Side-chain edits in a minibinder designed against an ATP-cone domain

The target was an ATP-cone domain-containing protein from a Candidatus Saccharibacteria bacterium, possibly one domain of the full protein: MNEPHVLKRKTGQPEKFDALKLHSSIVAACLAVRAHDGEAHITAERVCRHVLDWLTTKSEVTSADIRRIAATHLSNYHSEAGYMYEHHSLMV

The starting design was a helical minibinder of 85 residues: MSRRERRRRRLREYKRRVRELVRELRREPGITPYEIAAEVLYELGGFLHELDEEGIEELLDVVGSVDPEVEAEFKELIYAFFDFV

The site centred on the target helix running through Lys21, Ser24, Ser25, Ala28, Leu31 and Ala32, followed by Arg34 and Asp37. It extended to Ser63, Ile66 and Arg67, to residues near the target's N terminus, and to its C-terminal stretch from Met84 to Met91. The binder met this surface with its second and fourth helices, the loop after the second, and its tail. All structures and binding outcomes reported here were predicted computationally, and none was measured.

Step 1 applied L41K to the starting design, and predicted binding was much weaker. Leu41, in the binder's second helix, had packed against target Ala28, Leu31 and Ala32, whereas the lysine variant could not be placed reliably. This nonpolar patch probably offered no compensation for burying a charge.

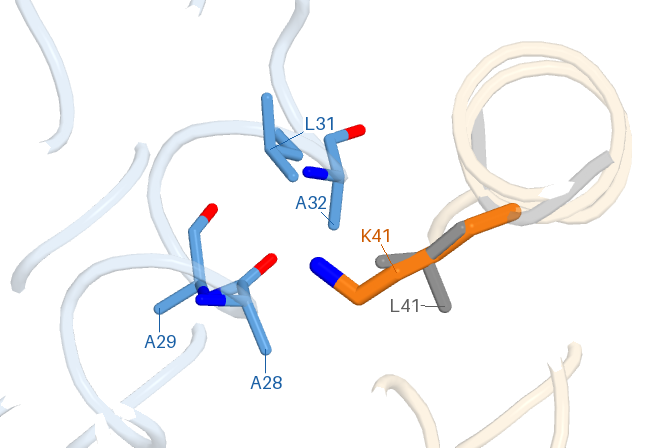
L41K laid onto the earlier pose near target Ala28, Leu31 and Ala32, with the old side chain gray, the new one orange and target residues blue. Only one of the repeated predictions is pictured each time, with dashes for its possible hydrogen bonds; the text goes by what most predictions agree on, which may be fewer bonds.

In step 2, A80R gave a predicted loss. Ala80, in the binder's fourth helix, had rested against target Ser24. With arginine the binding mode became uncertain, suggesting that a long, charged side chain fitted poorly where the helices approached closely.

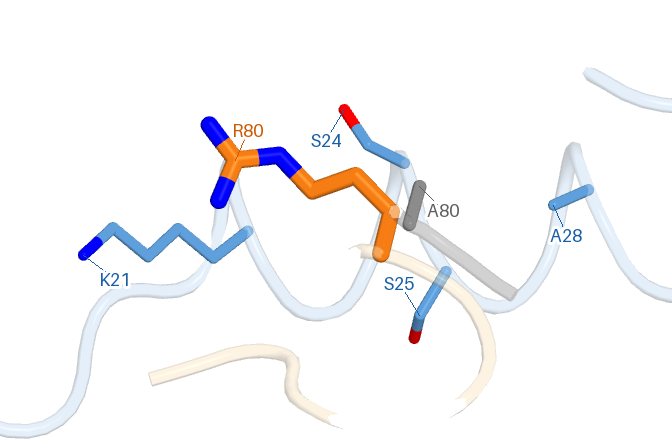
A80R with target Lys21, Ser24, Ser25 and Ala28.

Step 3, L48V, weakened predicted binding. Binder loop residue Leu48 had only grazed target Ala32, and the variant yielded no dependable pose. So slight a contact did not explain the loss, although valine's branching next to the backbone may have disturbed the loop.

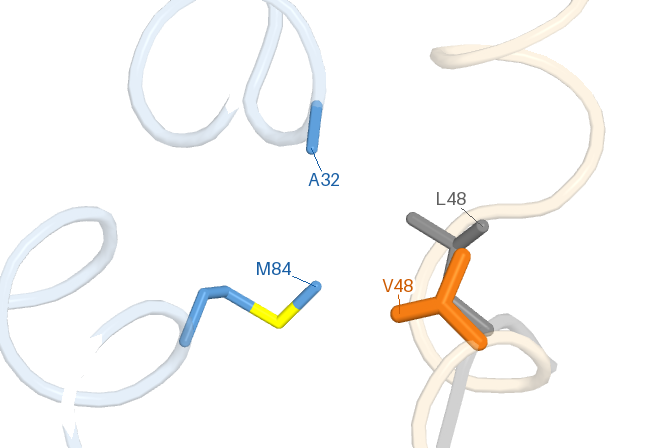
L48V with target Ala32 and Met84.

E39Q, in step 4, was predicted to be tolerated, with no clear gain. Glu39 in the binder's second helix had been in marginal contact with target Arg34, and glutamine found no consistent partner. Contacts from binder Asp52 to target Met91 and from binder Phe84 to target Lys21 and Leu22 also lapsed, at no apparent cost. The glutamate was retained.

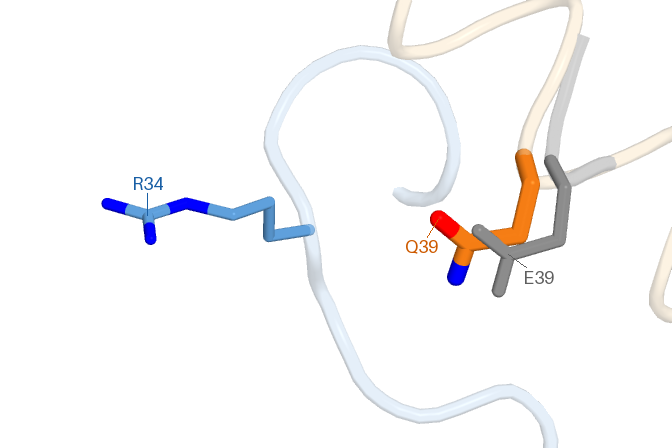
E39Q with target Arg34.

Step 5 combined E39D/F81H and was predicted to be damaging. Phe81, in the binder's fourth helix, had packed against target Ala28, Ala29, Met84 and His88, while Glu39 had scarcely reached target Arg34. No reliable complex emerged. A smaller, more polar ring in that largely hydrophobic spot was a plausible cause, but neither edit was tested alone.

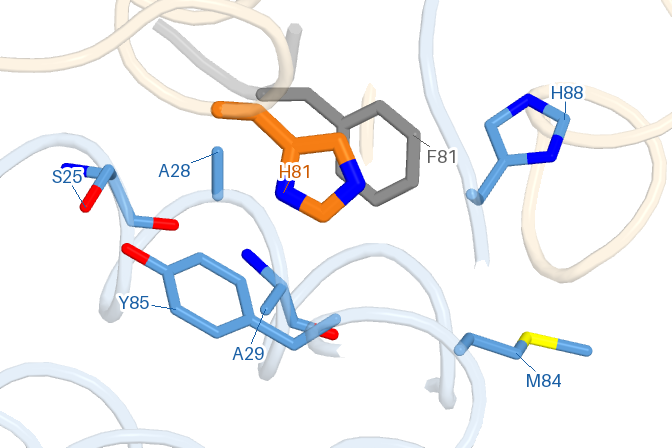
F81H with target Ala28, Ala29, Met84, Tyr85 and His88.

Predicted binding was weaker with A80K in step 6. Lysine, like arginine, replaced the methyl group lying against target Ser24 and left the pose unresolved. Both results pointed to limited room, though size could not be separated from positive charge.

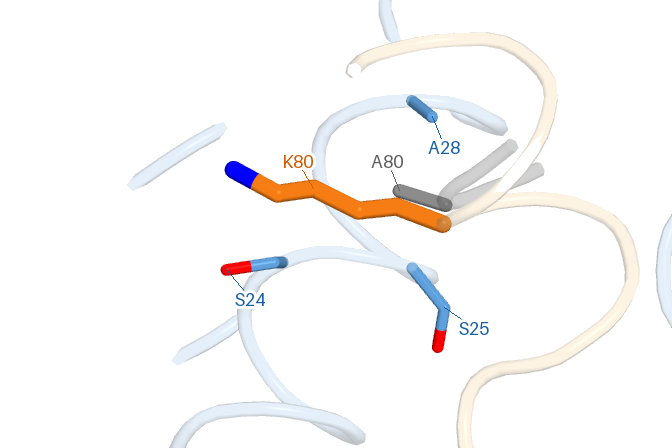
A80K with target Ser24, Ser25 and Ala28.

Step 7 introduced L51M and left predicted binding essentially unchanged. This binder loop position formed a backbone-to-backbone hydrogen bond with target Met91 before and after, an interaction that needs no particular side chain. Binder Leu48 picked up packing against target Met84, but the starting design remained the running best.

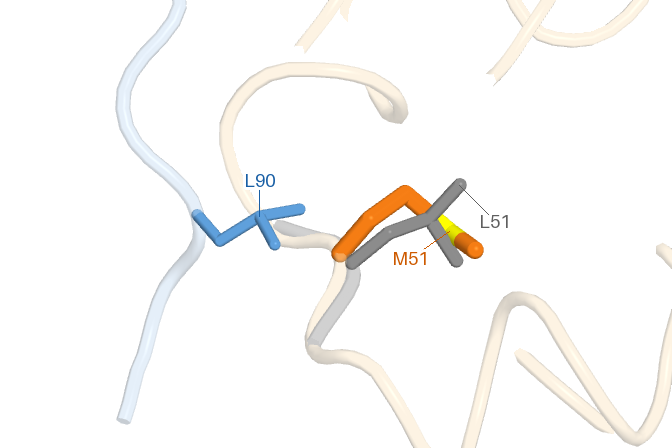
L51M with target Leu90.

In step 8, H49P produced a predicted gain. Binder loop residue His49 had packed against target Met84. Proline kept that contact, added target His88 and hydrogen-bonded through its backbone to target Ser89, as did binder Leu51. Binder Phe81 gained target Tyr85 and a backbone bond to target Arg67, while binder Phe84 left target Lys21 and Leu22. Because proline restricts the backbone, it may have held the loop in a shape suited to the target's C-terminal stretch. This variant became the running best.

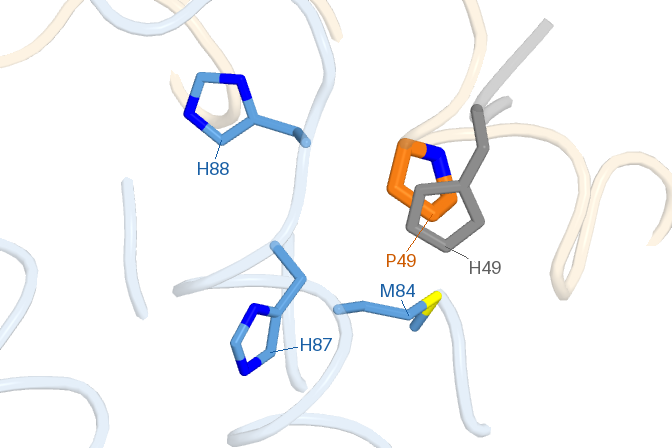
H49P with target Met84, His87 and His88.

Y42H made little difference to predicted binding in step 9. Tyr42, in the binder's second helix, had lain against target Val33 and Arg34. Histidine preserved that packing and added a hydrogen bond to the arginine, and binder Ala38 regained target Leu31. Either ring apparently served, and the tyrosine stayed.

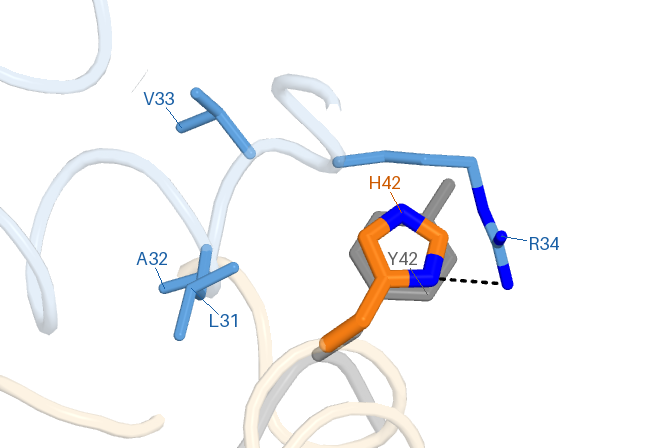
Y42H with target Leu31, Ala32, Val33 and Arg34.

Step 10, V85K, resulted in a predicted loss. The binder's C-terminal valine had packed against target Ser63, whereas lysine only brushed target Lys21. The longer side chain may have been harder to seat, and its charge was a poor match for this lysine-rich area.

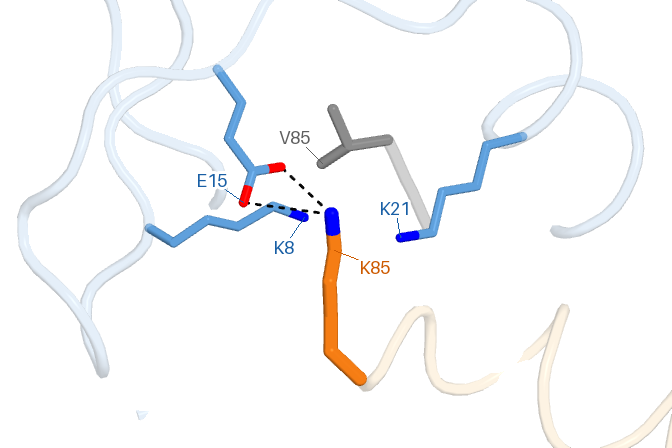
V85K with target Lys8, Glu15 and Lys21, the old binder laid onto the new pose.

With L51M/D83A in step 11, predicted binding was stronger. Binder position 51 traded its backbone bond to target Ser89 for light contact with target Ser89 and Leu90. In the binder's tail, Asp83 had formed a salt bridge with target Lys8, while alanine made a backbone hydrogen bond to target Arg67. Binder Phe84 gained backbone bonds to target Lys8 and Lys21, and binder Val85 reached target Leu22. Since L51M alone had been neutral, D83A was the likelier source, perhaps by freeing the tail to settle differently. Both edits entered the running best.

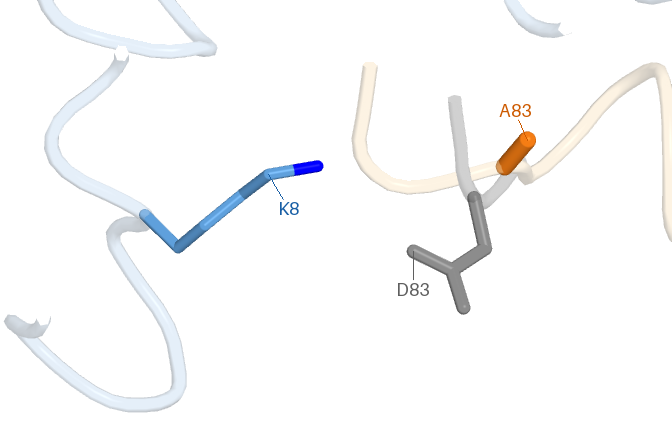
D83A with target Lys8.

Step 12 tested L41T, which brought a large predicted loss. Threonine still met target Leu31 and Ala32 but no longer reached target Ala28. The binder's tail also shifted, with Phe84 exchanging its backbone bonds for packing and Val85 leaving target Leu22. Together with L41K, this suggested that the patch needed a fully nonpolar side chain with leucine's reach.

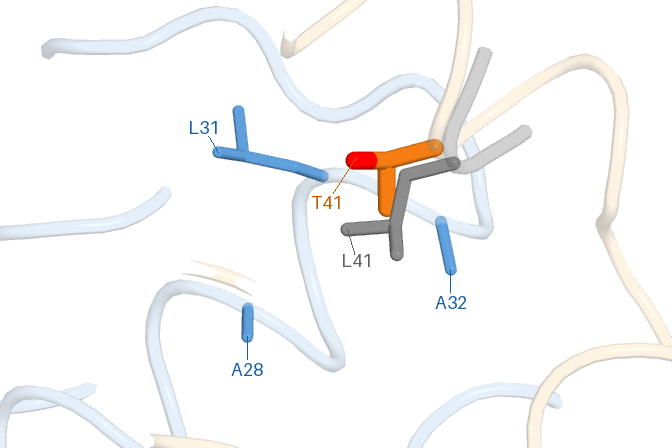
L41T with target Ala28, Leu31 and Ala32.

The reversion M51L, in step 13, was neutral for predicted binding. Leucine restored the backbone bond to target Ser89 in place of methionine's glancing contacts. The two residues again appeared interchangeable, which supported attributing the step 11 gain to D83A. The running best kept Met51.

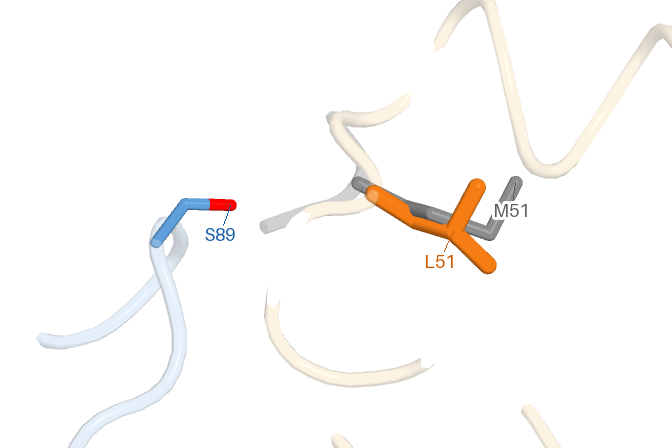
M51L with target Ser89.

V85I was predicted to be damaging in step 14. Binder Val85 by then packed against target Lys21, Leu22 and Ile66 and made a backbone hydrogen bond to target Ser63. Isoleucine kept the packing and added target Phe17, but lost the bond. As with lysine, a larger side chain may have displaced the end of the chain from Ser63.

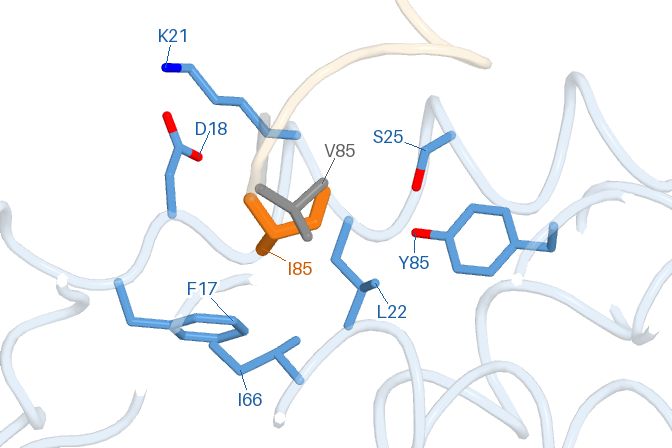
V85I with target Phe17, Lys21, Leu22 and Ile66.

Step 15 paired Y34L/D52E, and predicted binding weakened greatly. Tyr34, in the binder's second helix, had both packed against and hydrogen-bonded to target Asp37, whereas leucine held no stable contact. Binder loop position 52 stayed peripheral, near target Leu90 and now Ser89, and binder Val85 lost its bond to target Ser63. The missing tyrosine was the more obvious explanation, but the pair did not isolate it.

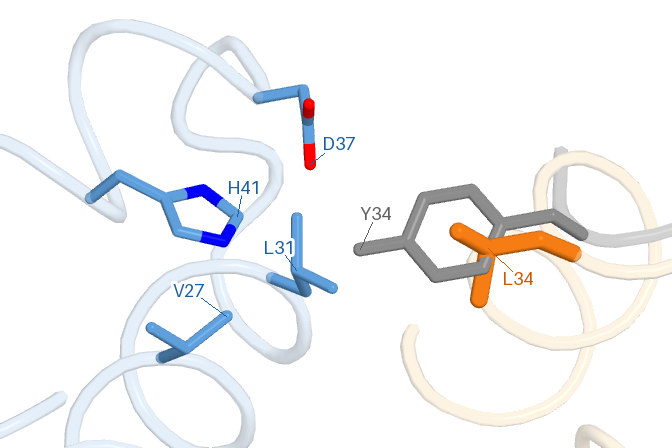
Y34L with target Val27, Leu31, Asp37 and His41.

In step 16, Y34Q alone caused a large predicted loss. Glutamine can donate hydrogen bonds, yet it did not engage target Asp37. The binder's tail lost backbone bonds to target Lys8, Lys21 and Ser63, and a new salt bridge from binder Glu53 to target Lys10 did not compensate. Tyrosine's rigid ring probably delivered its hydroxyl to the aspartate in a way neither replacement could reproduce.

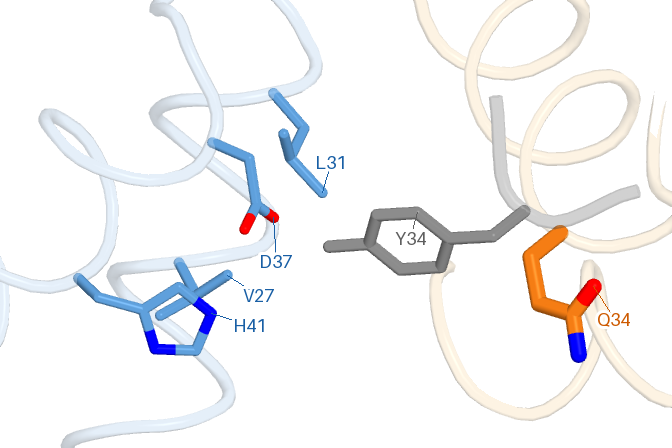
Y34Q with target Val27, Leu31, Asp37 and His41.

Step 17, F84Y, was predicted to be advantageous. Binder Phe84 had lain against target Lys8, Arg9, Lys10 and Ser63, with backbone bonds to target Lys8 and Lys21. Tyrosine instead settled among target Val6, Phe17, Lys21, Ser63, Ile66 and Arg67, hydrogen-bonding to the backbone of target Asp18 and, through its own backbone, to Ser63. The hydroxyl seemed to anchor the ring in this partly hydrophobic pocket. Binder Ala80 and Phe81 gained backbone bonds to target Ser25, although binder Tyr34, Phe82 and Val85 gave up some packing. The edit joined the running best.

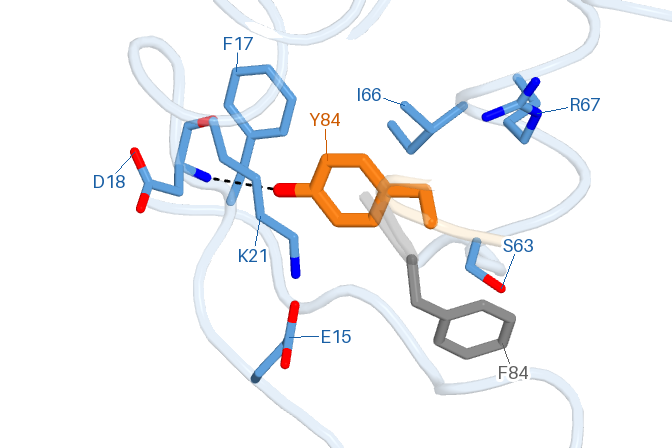
F84Y with target Phe17, Asp18, Lys21, Ser63, Ile66 and Arg67.

Predicted binding held steady with E53K in step 18. Glu53, in the binder's third helix, had skimmed target Met91, and lysine skimmed target Leu90 instead. Charge reversal apparently mattered little at this edge, and the edit was not kept.

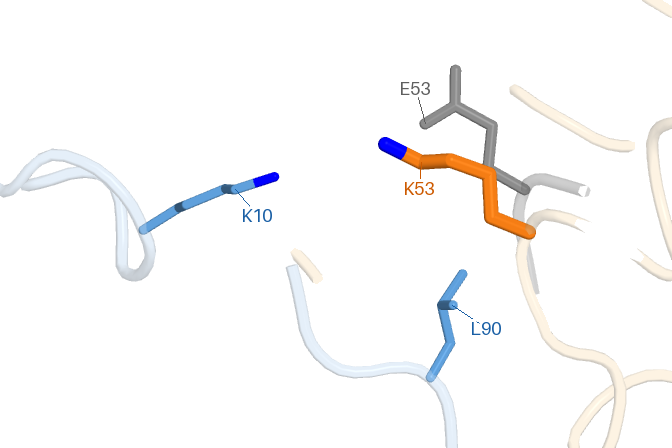
E53K with target Lys10 and Leu90.

The best design overall came from step 17 and carried H49P/L51M/D83A/F84Y. Its interface was modelled with confidence, and its predicted binding was much stronger than that of the starting design: MSRRERRRRRLREYKRRVRELVRELRREPGITPYEIAAEVLYELGGFLPEMDEEGIEELLDVVGSVDPEVEAEFKELIYAFFAYV

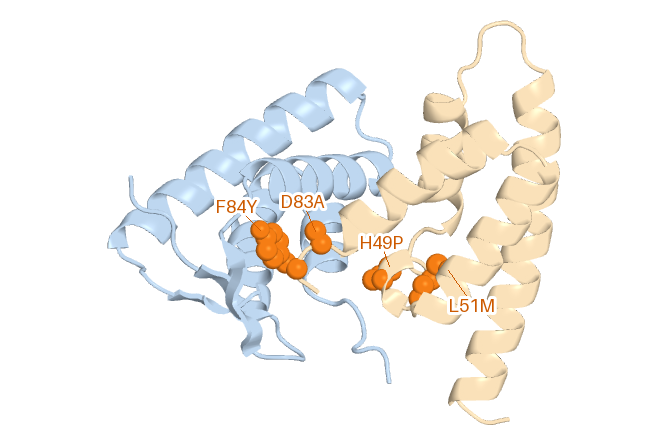
The final complex, with the target pale blue, the binder pale orange and side chains that differ from the start shown as orange spheres.

The predictions favored a binder that kept two anchors in its second helix: leucine at 41, covering target Ala28, Leu31 and Ala32, and tyrosine at 34, hydrogen-bonding to target Asp37. In the fourth helix they favored a small residue at 80 against target Ser24 and, on less direct evidence, a hydrophobic ring at 81 against target Ala28, Ala29, Met84 and Tyr85. The preferred loop had leucine at 48 and proline at 49, lying along target Met84, His88 and Ser89. The preferred tail had alanine at 83, tyrosine at 84 to fill the pocket by target Phe17 and Ile66 while bonding to the Asp18 backbone, and a compact valine at 85.

Binder positions 39, 42, 51 and 53 tolerated at least one alternative. The predictions argued against charged or short polar residues at 41, leucine or glutamine at 34, long basic residues at 80, valine at 48, and lysine or isoleucine at 85. Added contacts alone did not ensure a predicted gain, which came instead from edits that appeared to improve how the binder's loop and tail sat on the target.